User: An aspartate on one of the target's helices meets a binder arginine through both its charge and its backbone. The target is a putative HTH3-type transcriptional regulator from Corynebacterium, and the binder is a nanobody, numbered sequentially along its chain.

Target: MQSPPPDLDWKTYGSALAHRIRLLRVDADMTQEELGQRAGMSRNQVQNFERGHGTGKNGRVLNPTMEKIYQLAYALNVPPAVLLPDVGRKVQPRSSSAEDPPTLEEIQNVDIVWSHAVVRDSESEDAQA

Starting binder: QVQLQESGGGLVQPGSSLRLSCAASGFAFRFSDMHWVRQAPGKGPEWVSIIRSKDGSTNYATSVKGRFSISRDNPSKTLYLQMNSLRPEDSAVYYCARGKPKDDDPSRLFEPKYRGQGTQVTVSS

Predicted complex (target, then binder):
């Protein structure tokens, strides 16, 4: 199996994802058990995600499958892009979100404002009315 | 923490219109279903309307359907209630409230942690 590129600090992206999961869960007033039930995960799996831990032993870095990301987004009732660190920019060696974690306000305004796919649907309705 | 500030209430005559506003902060407004609820003096709380975050769909209590219109502006984090053809029985304190995904009891929207301080609407001759 190939290892990740040596200059990509994947731990920073795992930590940024963990932060977003915890932030959105707490904002929704859900316990880890409640999020797990909605997402089809155990409470321990949710806890590990929020700690930045992957599956397996010895503190592996969080690296969930796409399926797990979508299960969490579904349970949190947010677009999956909201969970993805630094979406909308080139992947840097380290996630800027890990050093300067976003607030709820910032997640809401920055990471989900995509160009015409989202805005065009809204603007078409508003512009026609 | 959740902060909700209602405004736009007042004393009006029957048949008049009012537009209520609610400024929101401290939570993910864009991803929250938002409600208007009201309470008249000496009466129990009454749910008025919802606007859902996911698709902007709306619903209304039968007592206000056709007269009231809920809307939202996500960039400004503001919720609105357009109230037309006001009647004396619409007199109440109106609250905006944040819905929770697991909340299956509408009366919980009156808990202070989910709602603002309210704005008074009085409809009388």

What else touches?

Model: The structures and binding effects here, however plausible, are computed rather than measured. Your pair is target Asp27 and binder Arg98, in CDR3. That loop also reaches target Asp29, Glu34 and Arg38, while CDR1 meets target Gln108 and the hydrophobic patch of target Val78, Pro79 and Val82. Each step makes substitutions in the parent, the best binder so far.

User: What consequence does Phe27 to Gln, in CDR1, have for binding?

Model: Predicted binding becomes far weaker. Binder Phe27 only grazes target Asp27, Leu104 and Gln108, yet the variant has no reliable pose. The contacts don't explain this; perhaps the ring supports the shape of CDR1.

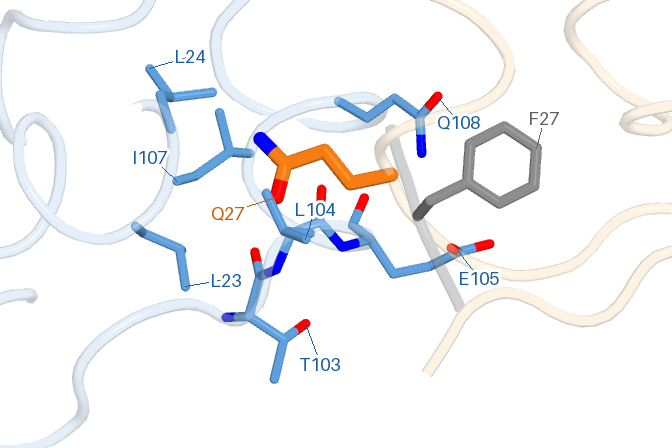
Phe27 to Gln on the parent's pose, with the old side chain gray, the new one orange and target residues, including Leu104 and Gln108, blue. Dashes in these pictures mark polar contacts in a single prediction; the text follows the consensus of the predictions, so the two can differ.

User: Are Ser53 to Tyr and Pro101 to Tyr expected to increase affinity?

Model: No, a decrease is expected. In the parent, CDR2's Ser53 brushes target Asn77, and the backbone of CDR3's Pro101 hydrogen-bonds to target Arg38. The variant's placement is uncertain, and either bulky ring might crowd the interface.

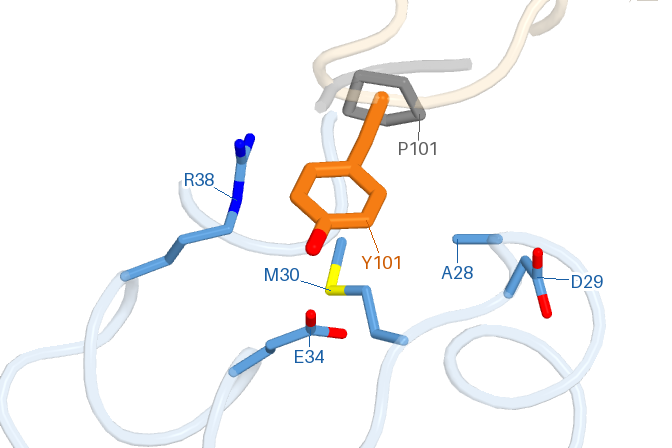
Pro101 to Tyr near target Met30, Glu34 and Arg38.

User: How would Phe29 to Asn, Arg98 to Gly and Pro101 to Glu change engagement?

Model: They greatly weaken modelled engagement, leaving no dependable pose. The parent's Phe29 backbone bonds to target Gln108. Glycine cannot keep the salt bridge to target Asp27, and glutamate adds negative charge near an acidic stretch, but no single cause is isolated.

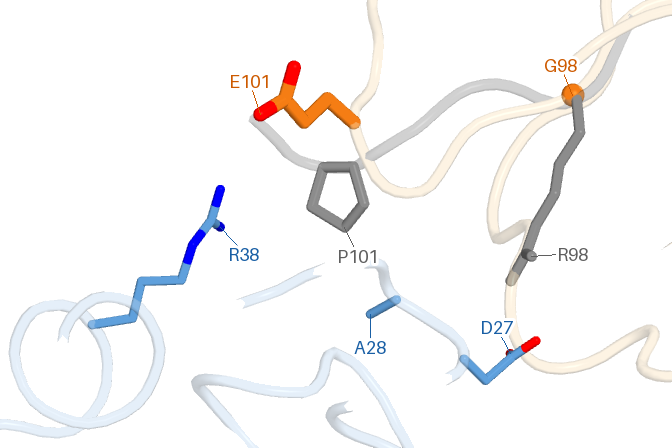
Arg98 to Gly and Pro101 to Glu on the parent's pose, near target Asp27, Ala28 and Arg38.

User: Would Phe27 to Lys and Ala28 to Tyr disrupt binding?

Model: Yes, severe disruption is predicted. Both CDR1 residues lightly touch target Asp27, Leu104 and Gln108 in the parent, and the variant cannot be placed confidently. Losing the phenylalanine may suffice, so tyrosine's effect is unknown.

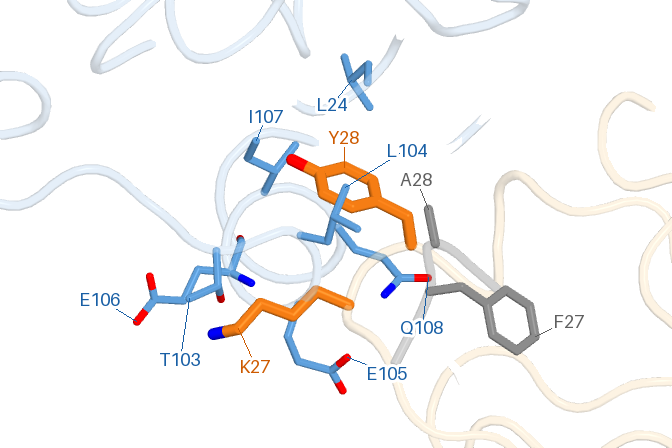
Phe27 to Lys and Ala28 to Tyr on the parent's pose, near target Leu24, Leu104 and Gln108.

User: Do Ala28 to Thr, Arg30 to Glu and Pro101 to Phe improve binding?

Model: No, they make predicted binding far worse. Binder Arg30 rests against target Gln108 and bonds to it through the backbone, whereas the variant finds no convincing pose. Charge reversal, a branched side chain or the loss of proline's rigidity could each matter.

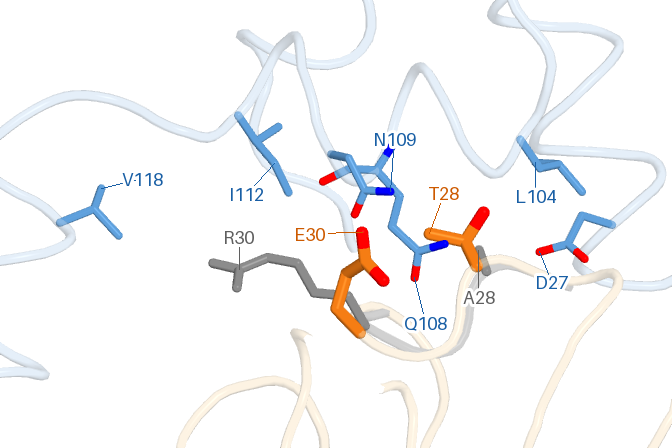
Ala28 to Thr and Arg30 to Glu on the parent's pose, near target Asp27, Leu104 and Gln108.

User: What do Phe31 to Val, Lys100 to Asn and Pro101 to Met do to binding?

Model: Computed binding becomes much weaker, with no trustworthy pose. Binder Phe31 covers the hydrophobic patch, and binder Lys100 bonds to the backbone of target Asp27. Shorter side chains may reach neither, though the proline also changes again.

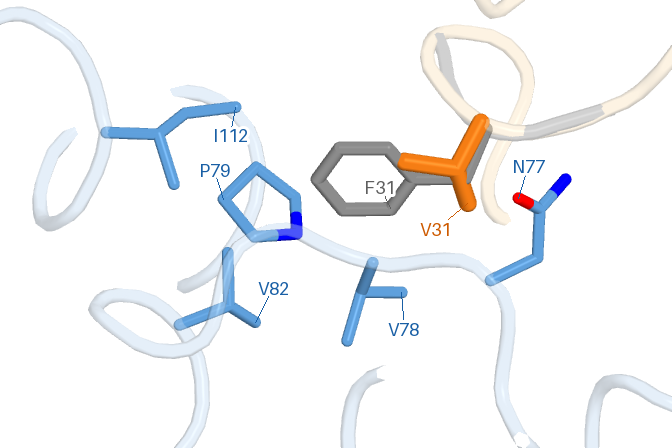
Phe31 to Val on the parent's pose, near target Val78, Pro79 and Val82.

User: Should Lys100 to His and Lys102 to His raise affinity?

Model: Yes, an increase is expected, and this becomes the parent. Binder His100 loses the bond to target Asp27 and only skims the surface. Binder position 102 gives up a salt bridge with target Glu34, stays against target Arg38 and adds a backbone hydrogen bond to it. Binder Phe31 gains target Leu24 and binder Pro101 gains target Met30, so better packing may outweigh the losses.

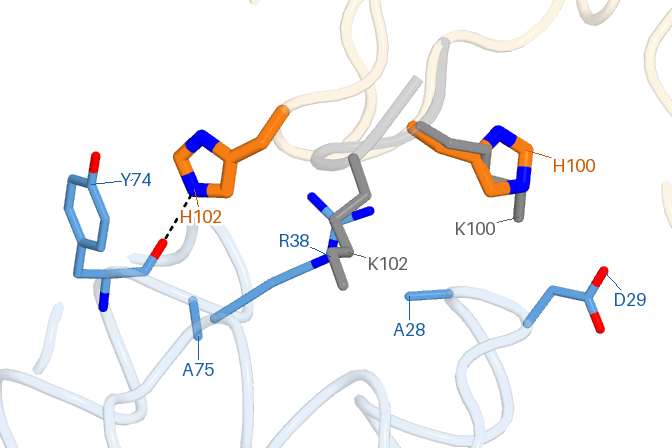
Lys100 to His and Lys102 to His, with the old binder on the new pose, near target Asp29, Arg38 and Tyr74.

User: Would Ala28 to Leu disrupt binding?

Model: No, predicted binding looks about the same, and the parent stays. Leucine keeps alanine's contacts and adds packing against target Leu24 and Asp27. However, binder Phe31 loses target Leu24 and Val78, and binder His102 loses its packing against target Arg38, so the changes may cancel.

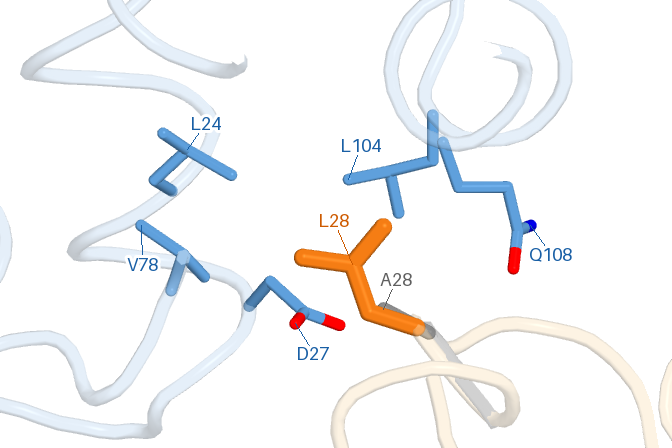
Ala28 to Leu among target Leu24, Asp27, Leu104 and Gln108.

User: Does His100 to Lys improve binding?

Model: Yes, predicted binding improves, giving a new parent. The restored lysine forms a salt bridge with target Glu34, bonds to the backbone of target Asp29 and lies against target Met30. Its length and charge seem to suit this acidic stretch. Only Lys102 to His now separates the parent from the start, so that substitution helps by itself.

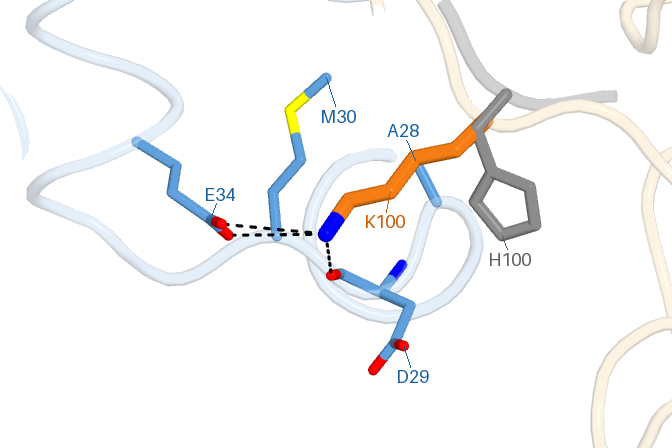
His100 to Lys near target Asp29, Met30 and Glu34.

User: What follows for binding from Ala28 to Ser, Lys100 to Arg and His102 to Gly?

Model: Modelled binding becomes weaker. Serine adds a hydrogen bond to target Asp27, and arginine keeps the salt bridge but loses target Met30. Glycine gives up histidine's packing against target Arg38, Tyr74 and Ala75 and its bond to that tyrosine's backbone, plausibly the larger cost.

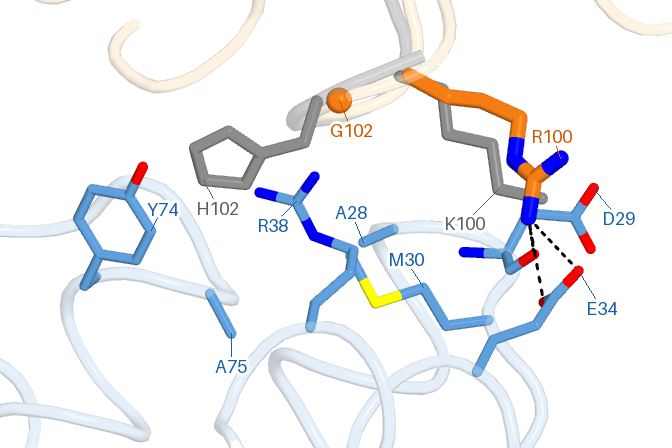
Lys100 to Arg and His102 to Gly near target Glu34, Arg38 and Tyr74.

User: Are Phe27 to Val, Asp33 to Gly and His102 to Ala expected to increase affinity?

Model: No, a large decrease is expected, and no clear pose emerges. Binder Asp33 only brushes target Asn77, but the variant also removes the CDR1 ring tested earlier and the histidine lying against target Tyr74. Their shares cannot be separated.

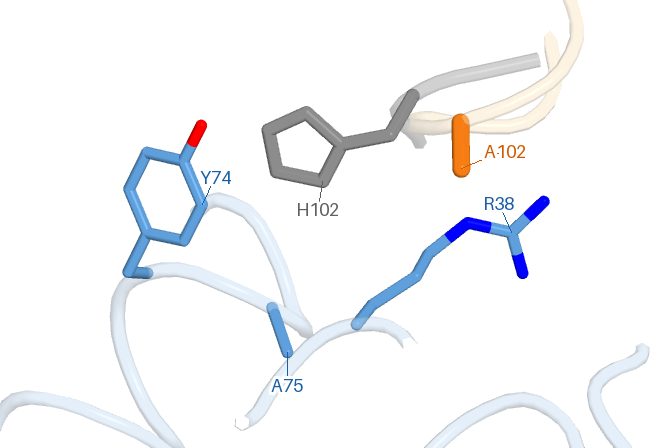
His102 to Ala on the parent's pose, near target Arg38, Tyr74 and Ala75.

User: How would Ser57 to Ala, Lys100 to Arg and His102 to Lys change engagement?

Model: They sharply weaken predicted engagement. Binder position 57 makes no lasting contact either way. Arginine here loses the links to target Asp29, Met30 and Glu34, while lysine keeps target Arg38 but loses target Tyr74 and Ala75. Positive charge alone appears insufficient.

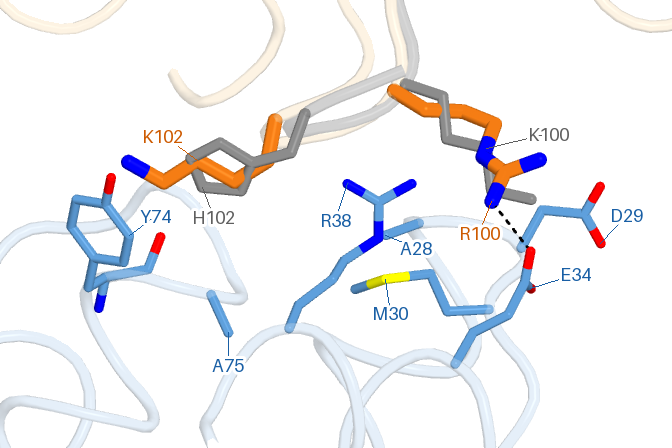
Lys100 to Arg and His102 to Lys near target Asp29, Glu34 and Arg38.

User: Would Phe27 to Arg, Arg30 to Tyr and Asp103 to Gln disrupt binding?

Model: Yes, computed binding is heavily disrupted, without a credible pose. The parent's Arg30 bonds to the backbones of target Gln108 and Val110, while its Asp103 hardly reaches target Arg38. Losing binder Phe27 could again be enough.

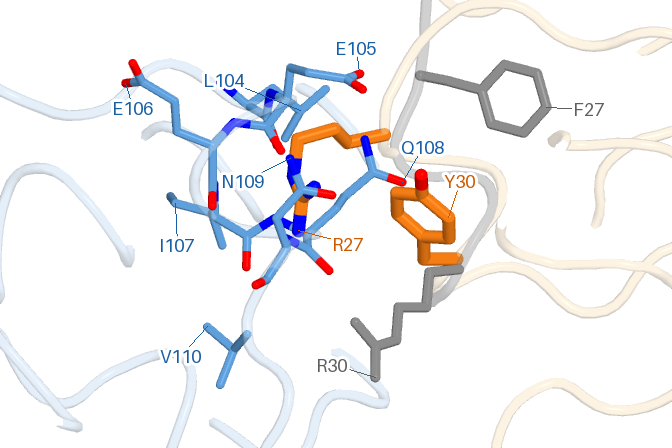
Phe27 to Arg and Arg30 to Tyr on the parent's pose, near target Leu104, Gln108 and Val110.

User: Do Arg30 to Thr, Lys54 to Phe and His102 to Arg improve binding?

Model: Yes, an improvement is predicted, and all three carry forward. Threonine trades the old side chain's bonds to the target backbone for a hydrogen bond to target Gln108. In CDR2, where lysine had no stable contact, phenylalanine covers target Val78, Pro79 and Val82, a natural surface for a nonpolar ring, though binder Phe31 loses that proline. Binder Arg102 keeps target Tyr74 and Ala75, leaves target Arg38 and bonds to target Asn77, as binder Asp33 now does. The credit belongs to the combination.

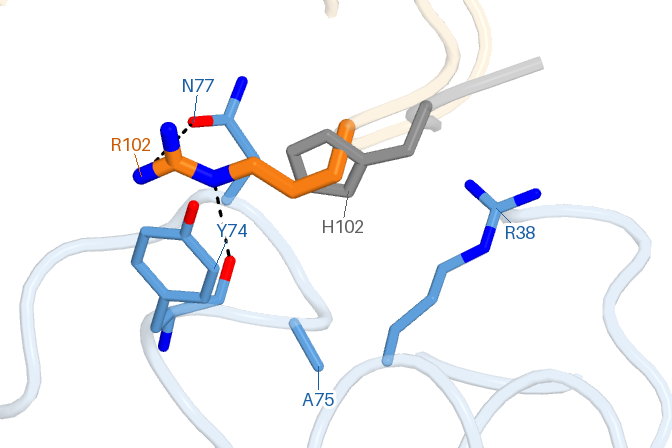
His102 to Arg near target Tyr74, Ala75 and Asn77.

User: What consequence do Phe31 to Trp, Ser53 to Pro and Arg102 to Tyr have?

Model: Predicted binding becomes far weaker. Tryptophan keeps the hydrophobic contacts and adds target Pro79, while the new proline only grazes target Asn77. Tyrosine holds target Tyr74 and Ala75, but the hydrogen bonds to target Asn77 vanish, as does binder Ala28's packing. These losses may contribute, as might a strained CDR2.

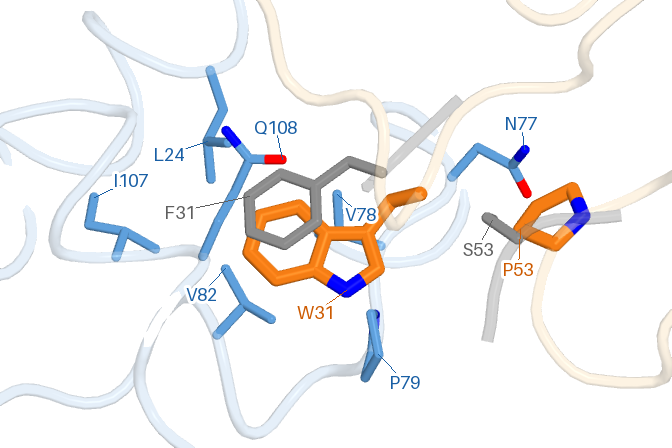
Phe31 to Trp and Ser53 to Pro near target Asn77, Val78, Pro79 and Val82.

User: Which design is best overall?

Model: The one carrying Arg30 to Thr, Lys54 to Phe and Lys102 to Arg relative to the start. Its predicted binding is far better, with moderate confidence in the interface.

Final binder: QVQLQESGGGLVQPGSSLRLSCAASGFAFTFSDMHWVRQAPGKGPEWVSIIRSFDGSTNYATSVKGRFSISRDNPSKTLYLQMNSLRPEDSAVYYCARGKPRDDDPSRLFEPKYRGQGTQVTVSS

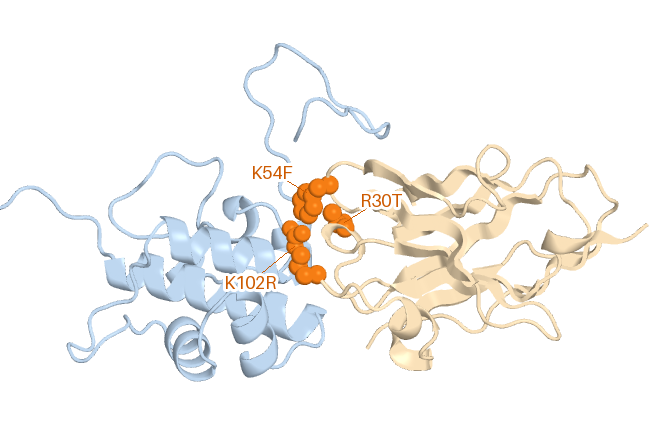
The whole complex, with the target pale blue, the binder pale orange and side chains that differ from the start as orange spheres.

User: What does this target want from a binder?

Model: The predictions favor phenylalanines at binder positions 31 and 54 over the hydrophobic patch, and CDR1 hydrogen bonds to target Gln108, including from Thr30. Binder position 28 accepts alanine or leucine. They favor binder Arg98, Lys100 and Lys113 opposite target Asp27, Glu34 and Asp29 respectively. Binder position 102 does best with histidine or arginine reaching target Tyr74 and Ala75, and arginine also bonds to target Asn77.

They argue against replacing binder Phe27, despite its slight contact. Replacing binder Phe31 or Pro101, putting arginine at 100 or shrinking 102 also looks unfavorable, although those substitutions appear only in combinations.